# Designing a nanobody against a cupin domain-containing protein

The target is a cupin domain-containing protein: MTMADEGGGSSTTVLLKATSSWNDLKYTSYPAGQPELTTVRMTIPANSKLNWHKHLMPNTAYIVSGELTIEERDTGRKATYHAGQSLAESVDNVHRGATGKEPVVVIVTYAGVQGQPLSVPVHD

The starting nanobody, numbered sequentially along its chain, is: EVQLVESGGRLVRTGGSLRLSCAASGFTVSRAQMGWFRQAPGKEREVVAAIQPAGGIQWHADSVKGRFTISRDNAKNTVYLQMNSLKPEDTAVYYCAATVYDTFRERDRFYWGQGTQVTVSS

All structures and binding effects described here are computed estimates, and none has been tested by experiment.

## CDR2 and the target loop around Pro117

Design 1. What does Gln52Arg, in the binder's CDR2 loop, do to the starting baseline?

Prediction: Binding is weaker. Gln52 rests against target Gly115 and hydrogen-bonds to its backbone. Arginine trades these contacts for a salt bridge with target Glu36. Elsewhere, binder Phe37 gains target Pro121, but binder Gln33 and Trp112 lose target Pro117 and His123, respectively. The new charge pair apparently does not repay the losses.

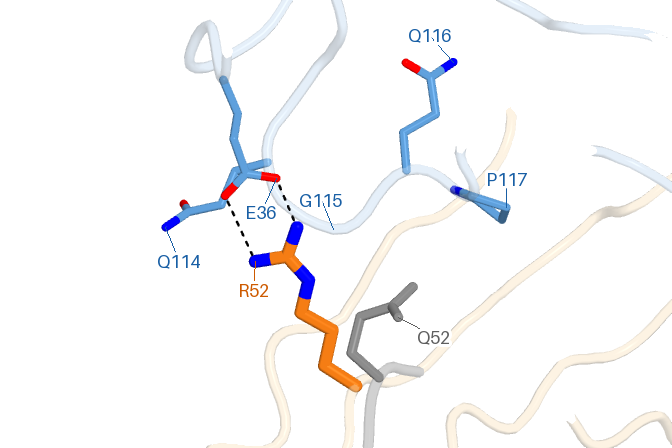
Gln52Arg is shown with the old side chain gray, the new one orange, and target Glu36 and Gln114 through Pro117 blue. In every panel, a dashed line is a polar contact in that particular model; the description keeps to bonds found in a majority of the models.

Design 2. How does the binder fare with Gln52Asn, Ile57Asp and Gln58Leu in CDR2, plus Phe110Tyr in CDR3?

Prediction: Binding is far weaker, and no reliable bound arrangement emerges. Asparagine may be too short to keep the hydrogen bond to target Gly115, while aspartate puts a charge where Ile57 lies against target Gln114. No single replacement can be blamed.

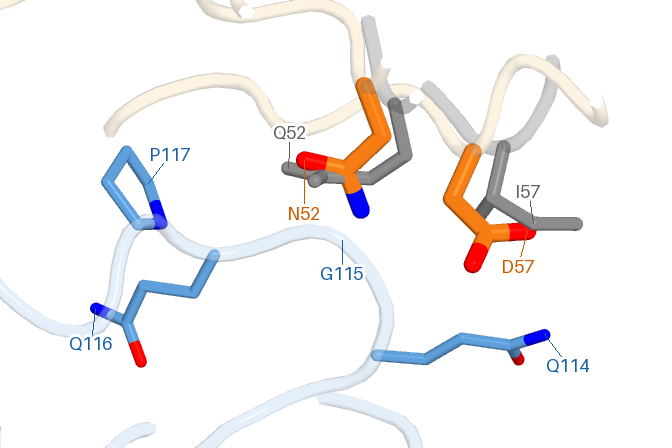
Ile57Asp and Gln52Asn appear beside target Gln114 through Pro117.

Design 3. What follows from Ala50Trp, Ile57Leu and Trp59Tyr, all in CDR2?

Prediction: Much weaker binding is expected, with the binder's placement uncertain. In the baseline, the small Ala50 touches target Pro117, and Trp59 spreads across target Leu56, Gly115, Gln116 and Pro117. Tryptophan at 50 could crowd the proline, and tyrosine at 59 offers less ring surface.

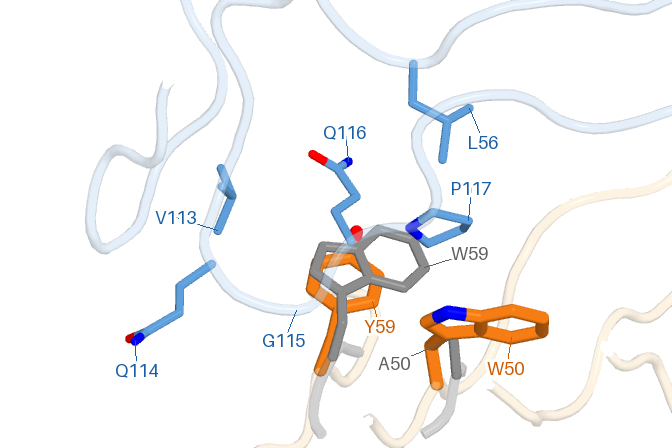
Trp59Tyr and Ala50Trp are drawn with target Leu56 and Val113 through Pro117.

Design 4. How do Ala50Val, Trp59Pro and Phe110Ile affect the binder?

Prediction: They make binding far weaker and leave no dependable model of the complex. The binder gives up the aromatic rings that meet target Pro117 and Pro121. Flat rings stack well against proline, so their removal is a plausible cost, and proline at 59 may also distort the binder's backbone.

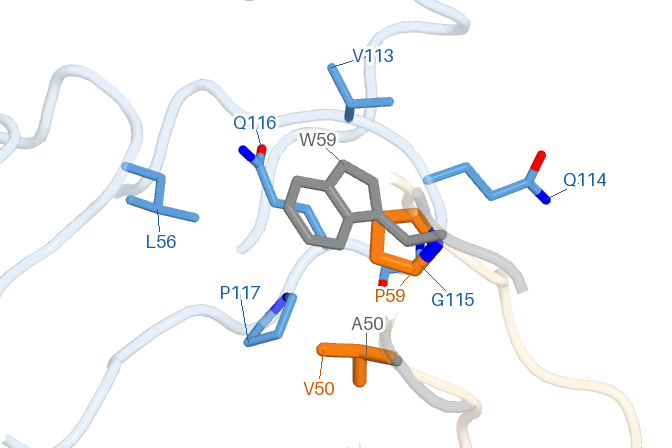
Trp59Pro and Ala50Val are laid onto the baseline pose near target Leu56 and Val113 through Pro117.

Design 5. What happens when CDR2 takes Ala50Ile, Ile57Gln and Trp59Gln?

Prediction: Modeled binding is far weaker, and the new contacts cannot be assigned. A flexible, polar glutamine probably cannot cover the target loop as Trp59 does, and isoleucine may not fit the space Ala50 fills beside target Pro117.

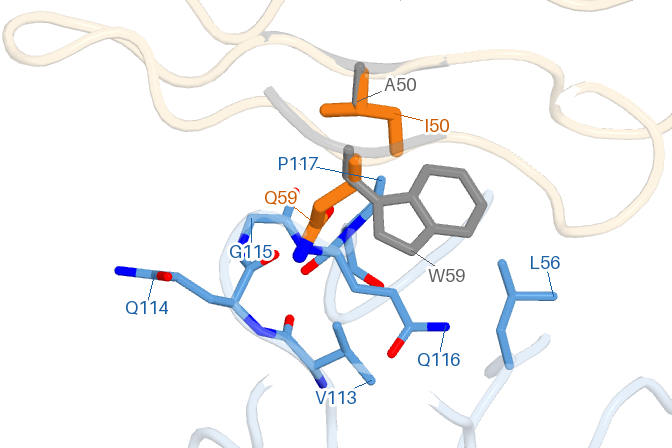
Trp59Gln and Ala50Ile are superimposed on the baseline pose with target Leu56 and Val113 through Pro117.

Design 6. What is the effect of combining Ala50Thr, Ile57Val and Phe110Ile?

Prediction: The result is much weaker binding. Yet Thr50 still meets target Pro117, Val57 touches target Gln114 and now Gly115, and Ile110 stays on target Pro121. Binder Phe37 gains target Pro121, while binder Gln33 loses target Pro117. These modest changes do not explain so large a drop.

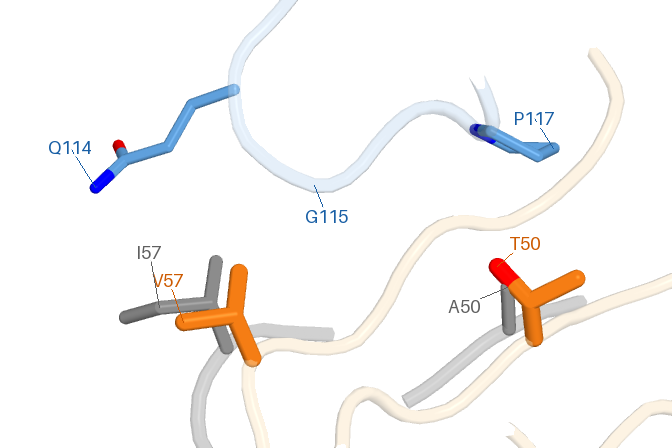
Ala50Thr and Ile57Val are shown with target Gln114, Gly115 and Pro117.

Design 7. How does the binder respond to Gln33Tyr in CDR1, Gln52Arg and Ile57Ser in CDR2, and Val100Leu in CDR3?

Prediction: Binding comes out far weaker, without a trustworthy pose. Tyrosine adds bulk where Gln33 meets target Pro117, and serine removes nonpolar surface beside target Gln114. Val100 has no steady contact to lose. Arg52, unfavorable alone, may contribute, but the cause is unresolved. The starting sequence remains the baseline.

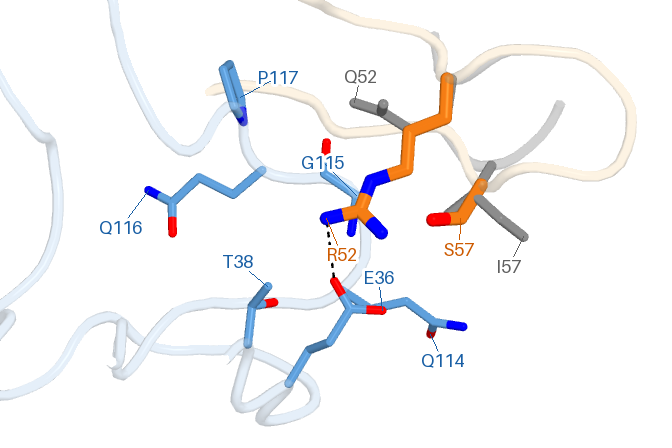
Gln52Arg and Ile57Ser appear with target Glu36, Thr38 and Gln114 through Pro117.

## The CDR3 side chains

Design 8. What does Phe110Trp do on its own?

Prediction: Binding is stronger. Like phenylalanine, tryptophan lies against target Pro121, and the binder's framework residue Trp112 now joins it there. The larger ring probably helps enclose the proline's nonpolar surface. This design becomes the baseline.

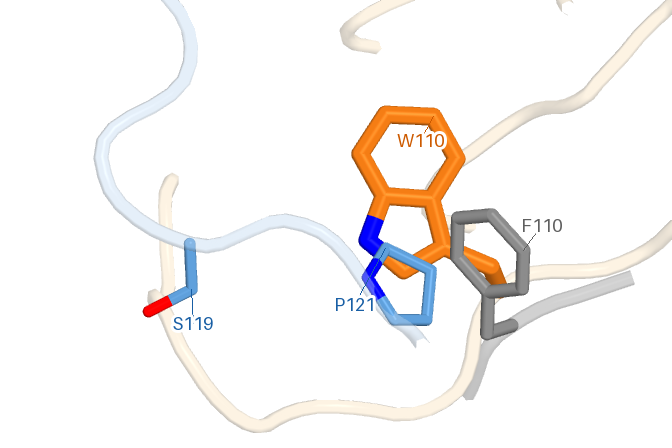
Phe110Trp is drawn beside target Ser119 and Pro121.

Design 9. What does Phe104Trp do on its own?

Prediction: Binding is about the same. Phe104 has no consistent partner on the target, and tryptophan only grazes target Thr43. A bigger ring seems to add little with so little to rest on, and the replacement is not kept.

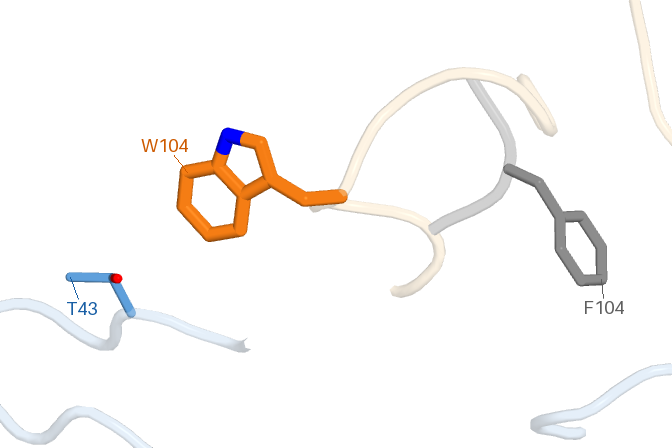
Phe104Trp is shown near target Thr43, with the old binder laid onto the new pose.

Design 10. How does Arg105Tyr compare with the baseline?

Prediction: Expected binding is essentially unchanged. Arg105 makes no lasting contact, whereas tyrosine settles against target Met42 and Ser119. Added contacts therefore need not bring a predicted gain, and the baseline stands.

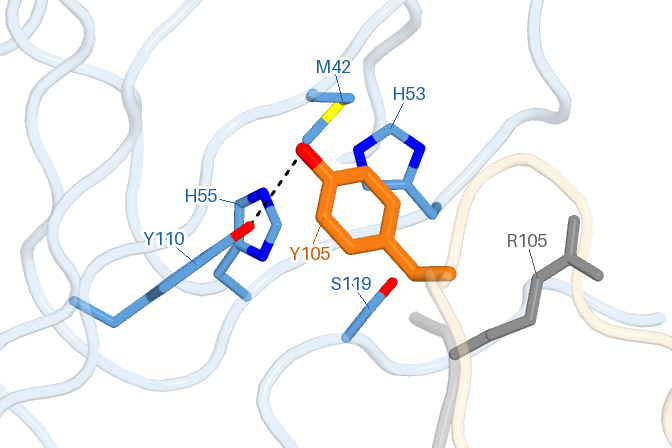
Arg105Tyr appears among target Met42, His53, His55, Tyr110 and Ser119, with the old binder overlaid on the new pose.

## The CDRs across the target's loops and strands

Design 11. What comes of Gln52Arg, Ile57Ser and Trp110Tyr together?

Prediction: This combination gives weaker binding. Arg52 forms a salt bridge with target Glu36, still touches Gly115, and hydrogen-bonds to the target backbone at Gln116 instead of Gly115. Ser57 keeps target Gln114, and the binder's Tyr110 touches target Asn51 as well as Pro121. However, the binder shifts, and its framework Glu44 loses a salt bridge with target Arg73. That loss and the smaller side chains at 57 and 110 may outweigh the gains.

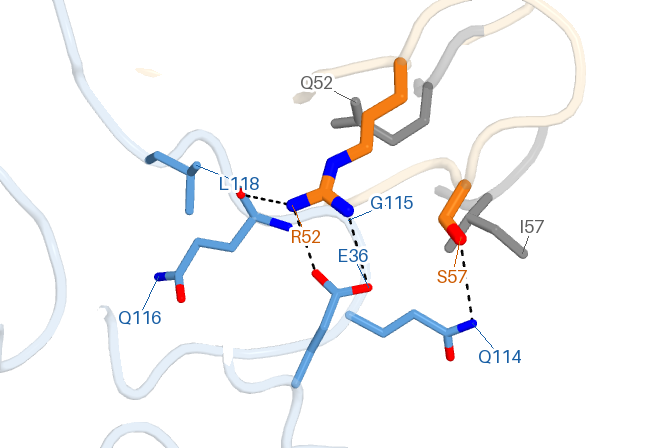
Gln52Arg and Ile57Ser are drawn with target Glu36, Gln114, Gly115, Gln116 and Leu118.

Design 12. How does the binder fare with Gln33Phe, Ile57Ala, Thr103Asn and Arg105Tyr?

Prediction: Stronger binding is expected. Phe33 retains the contact with target Pro117, and Ala57 the one with target Gln114. In CDR3, positions 103 and 105 previously lack steady partners. Now Asn103 hydrogen-bonds to the backbone of target Gln116 and Leu118 and nestles against Pro117 and Leu118, while Tyr105 covers target Val40, Tyr110 and Leu118.

Binder Phe104 also gains a backbone-to-backbone hydrogen bond with target Ser119, and binder Val47 and Glu106 reach target Pro117 and Met42, respectively. Binder Gln52 loses its hydrogen bond to target Gly115. Since Arg105Tyr alone is neutral, the replacements may cooperate to seat CDR3. All four enter the baseline.

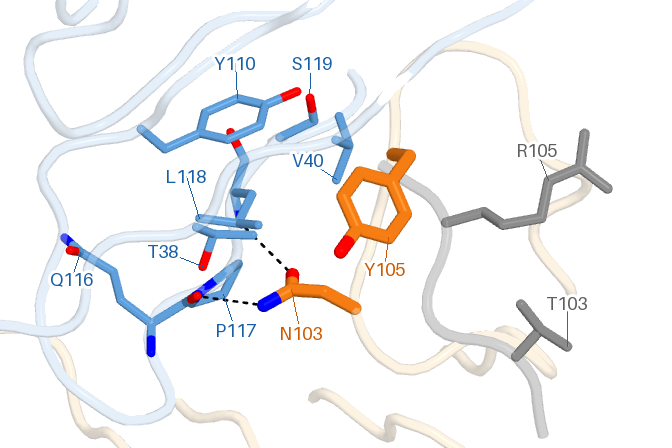
Arg105Tyr and Thr103Asn are shown with target Thr38, Val40, Tyr110 and Gln116 through Ser119.

Design 13. What follows from Ala50Asn, Gln58Ser and Trp59Tyr in CDR2, with Glu106Ile in CDR3?

Prediction: Binding is far weaker, and the binder cannot be placed with confidence. In the baseline, Glu106 lies against target Met42 and His53, hydrogen-bonds to target Tyr110 and Ser119, and bonds through its backbone to target Asn51. Isoleucine cannot supply side-chain hydrogen bonds. Gln58 only brushes target Gln114, but the changes at 50 and 59 could also be costly by disturbing the fit around target Pro117.

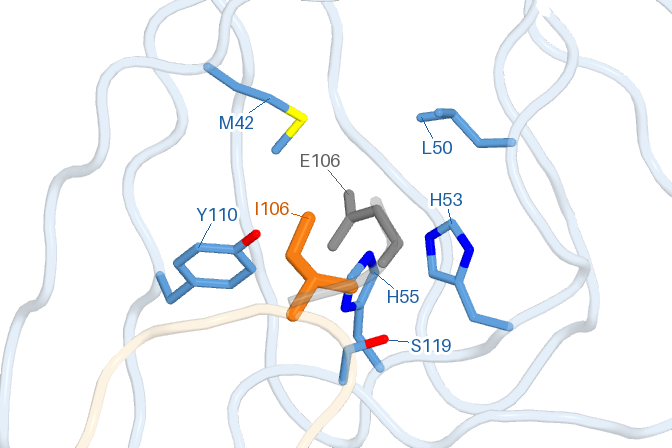
Glu106Ile appears with target Met42, Leu50, His53, His55, Tyr110 and Ser119.

Design 14. What is the effect of Gln52Arg, Arg107Gly and Trp110Phe?

Prediction: Together they make binding stronger. Arg52 stays against target Gly115 and adds the salt bridge with target Glu36. In CDR3, Gly107 gives up arginine's hydrogen bond to the target Thr43 backbone and most of its contact with target Met42 and Leu50. Phe110 remains on target Pro121. Binder Phe104 gains hydrogen bonding to target Ser119 and binder Tyr105 reaches target Thr38, while binder Glu106 loses its bond to target Asn51 and its side-chain bond to target Ser119.

Arginine may cost less here than in design 1 because Gln52 has already lost its hydrogen bond, and glycine may let CDR3 settle differently. Neither effect is isolated. The whole set is carried forward as the baseline.

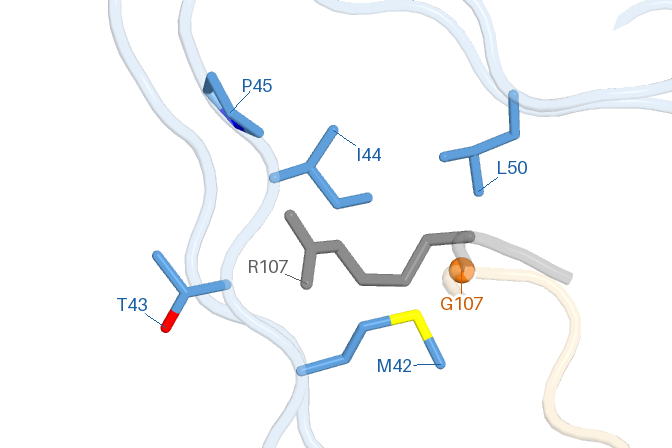
Arg107Gly is drawn near target Met42 through Pro45 and Leu50.

Design 15. How does the binder respond to Phe33Glu, Ala57Asn and Glu106Thr?

Prediction: Computed binding is much weaker. Phe33 rests on target Gly115 and Pro117, which the charged glutamate scarcely reaches. Asn57 keeps target Gln114. Thr106 touches target Met42 and Leu50 but loses target His53 and the hydrogen bonds to target Tyr110 and Ser119. Binder Asn103 lets go of target Gln116 and Pro117, although binder Arg52 picks up that Gln116 backbone. CDR1 and CDR3 appear to loosen together, and the baseline is retained.

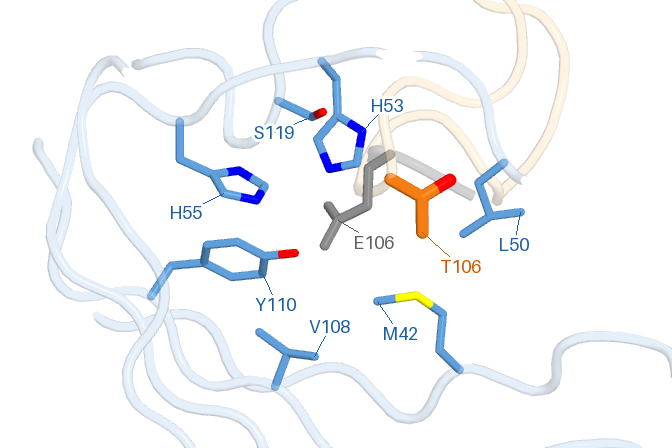
Glu106Thr is shown among target Met42, Leu50, His53, Tyr110 and Ser119.

## The whole interface

Design 14 is the best overall, with predicted binding far stronger than at the start and a confidently modeled interface. It carries Gln33Phe, Gln52Arg, Ile57Ala, Thr103Asn, Arg105Tyr and Arg107Gly, with position 110 back to phenylalanine.

Its sequence is: EVQLVESGGRLVRTGGSLRLSCAASGFTVSRAFMGWFRQAPGKEREVVAAIRPAGGAQWHADSVKGRFTISRDNAKNTVYLQMNSLKPEDTAVYYCAATVYDNFYEGDRFYWGQGTQVTVSS

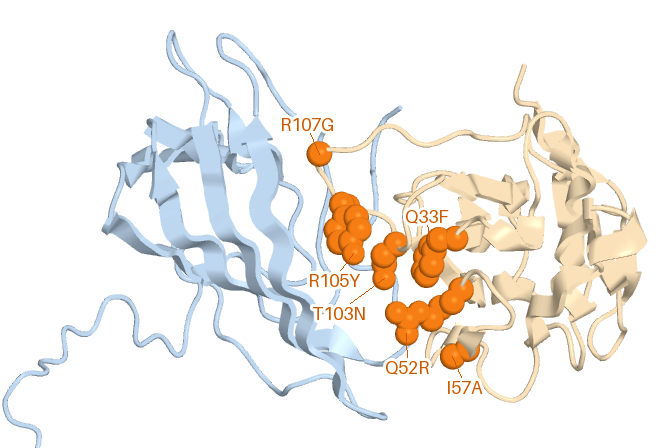
The final complex shows the target in pale blue, the binder in pale orange, and side chains that differ from the start as orange spheres.

The predictions favor a binder that follows the target loop from Gln114 to Pro121 and covers its prolines with nonpolar side chains. Binder Phe33, Val47, Ala50 and Trp59 surround target Pro117, while binder Phe37, Trp112 and a phenylalanine or tryptophan at 110 meet target Pro121. Binder position 57 can be small.

In CDR3, the favored combination has an amide at 103 bonding to the target backbone, the backbone of 104 pairing with target Ser119, an aromatic ring at 105 over the target's strands, and a glutamate at 106 bonding to target Tyr110. Binder Glu44 and Arg52 complement target Arg73 and Glu36, although Arg52 is favored only as part of the final combination.

The replacements to avoid, on these predictions, are those that enlarge binder Ala50, remove Trp59 or Glu106, or put a negative charge at 33 or 57. Each appears only alongside other replacements, so its individual cost is uncertain, but every design containing one has far weaker predicted binding.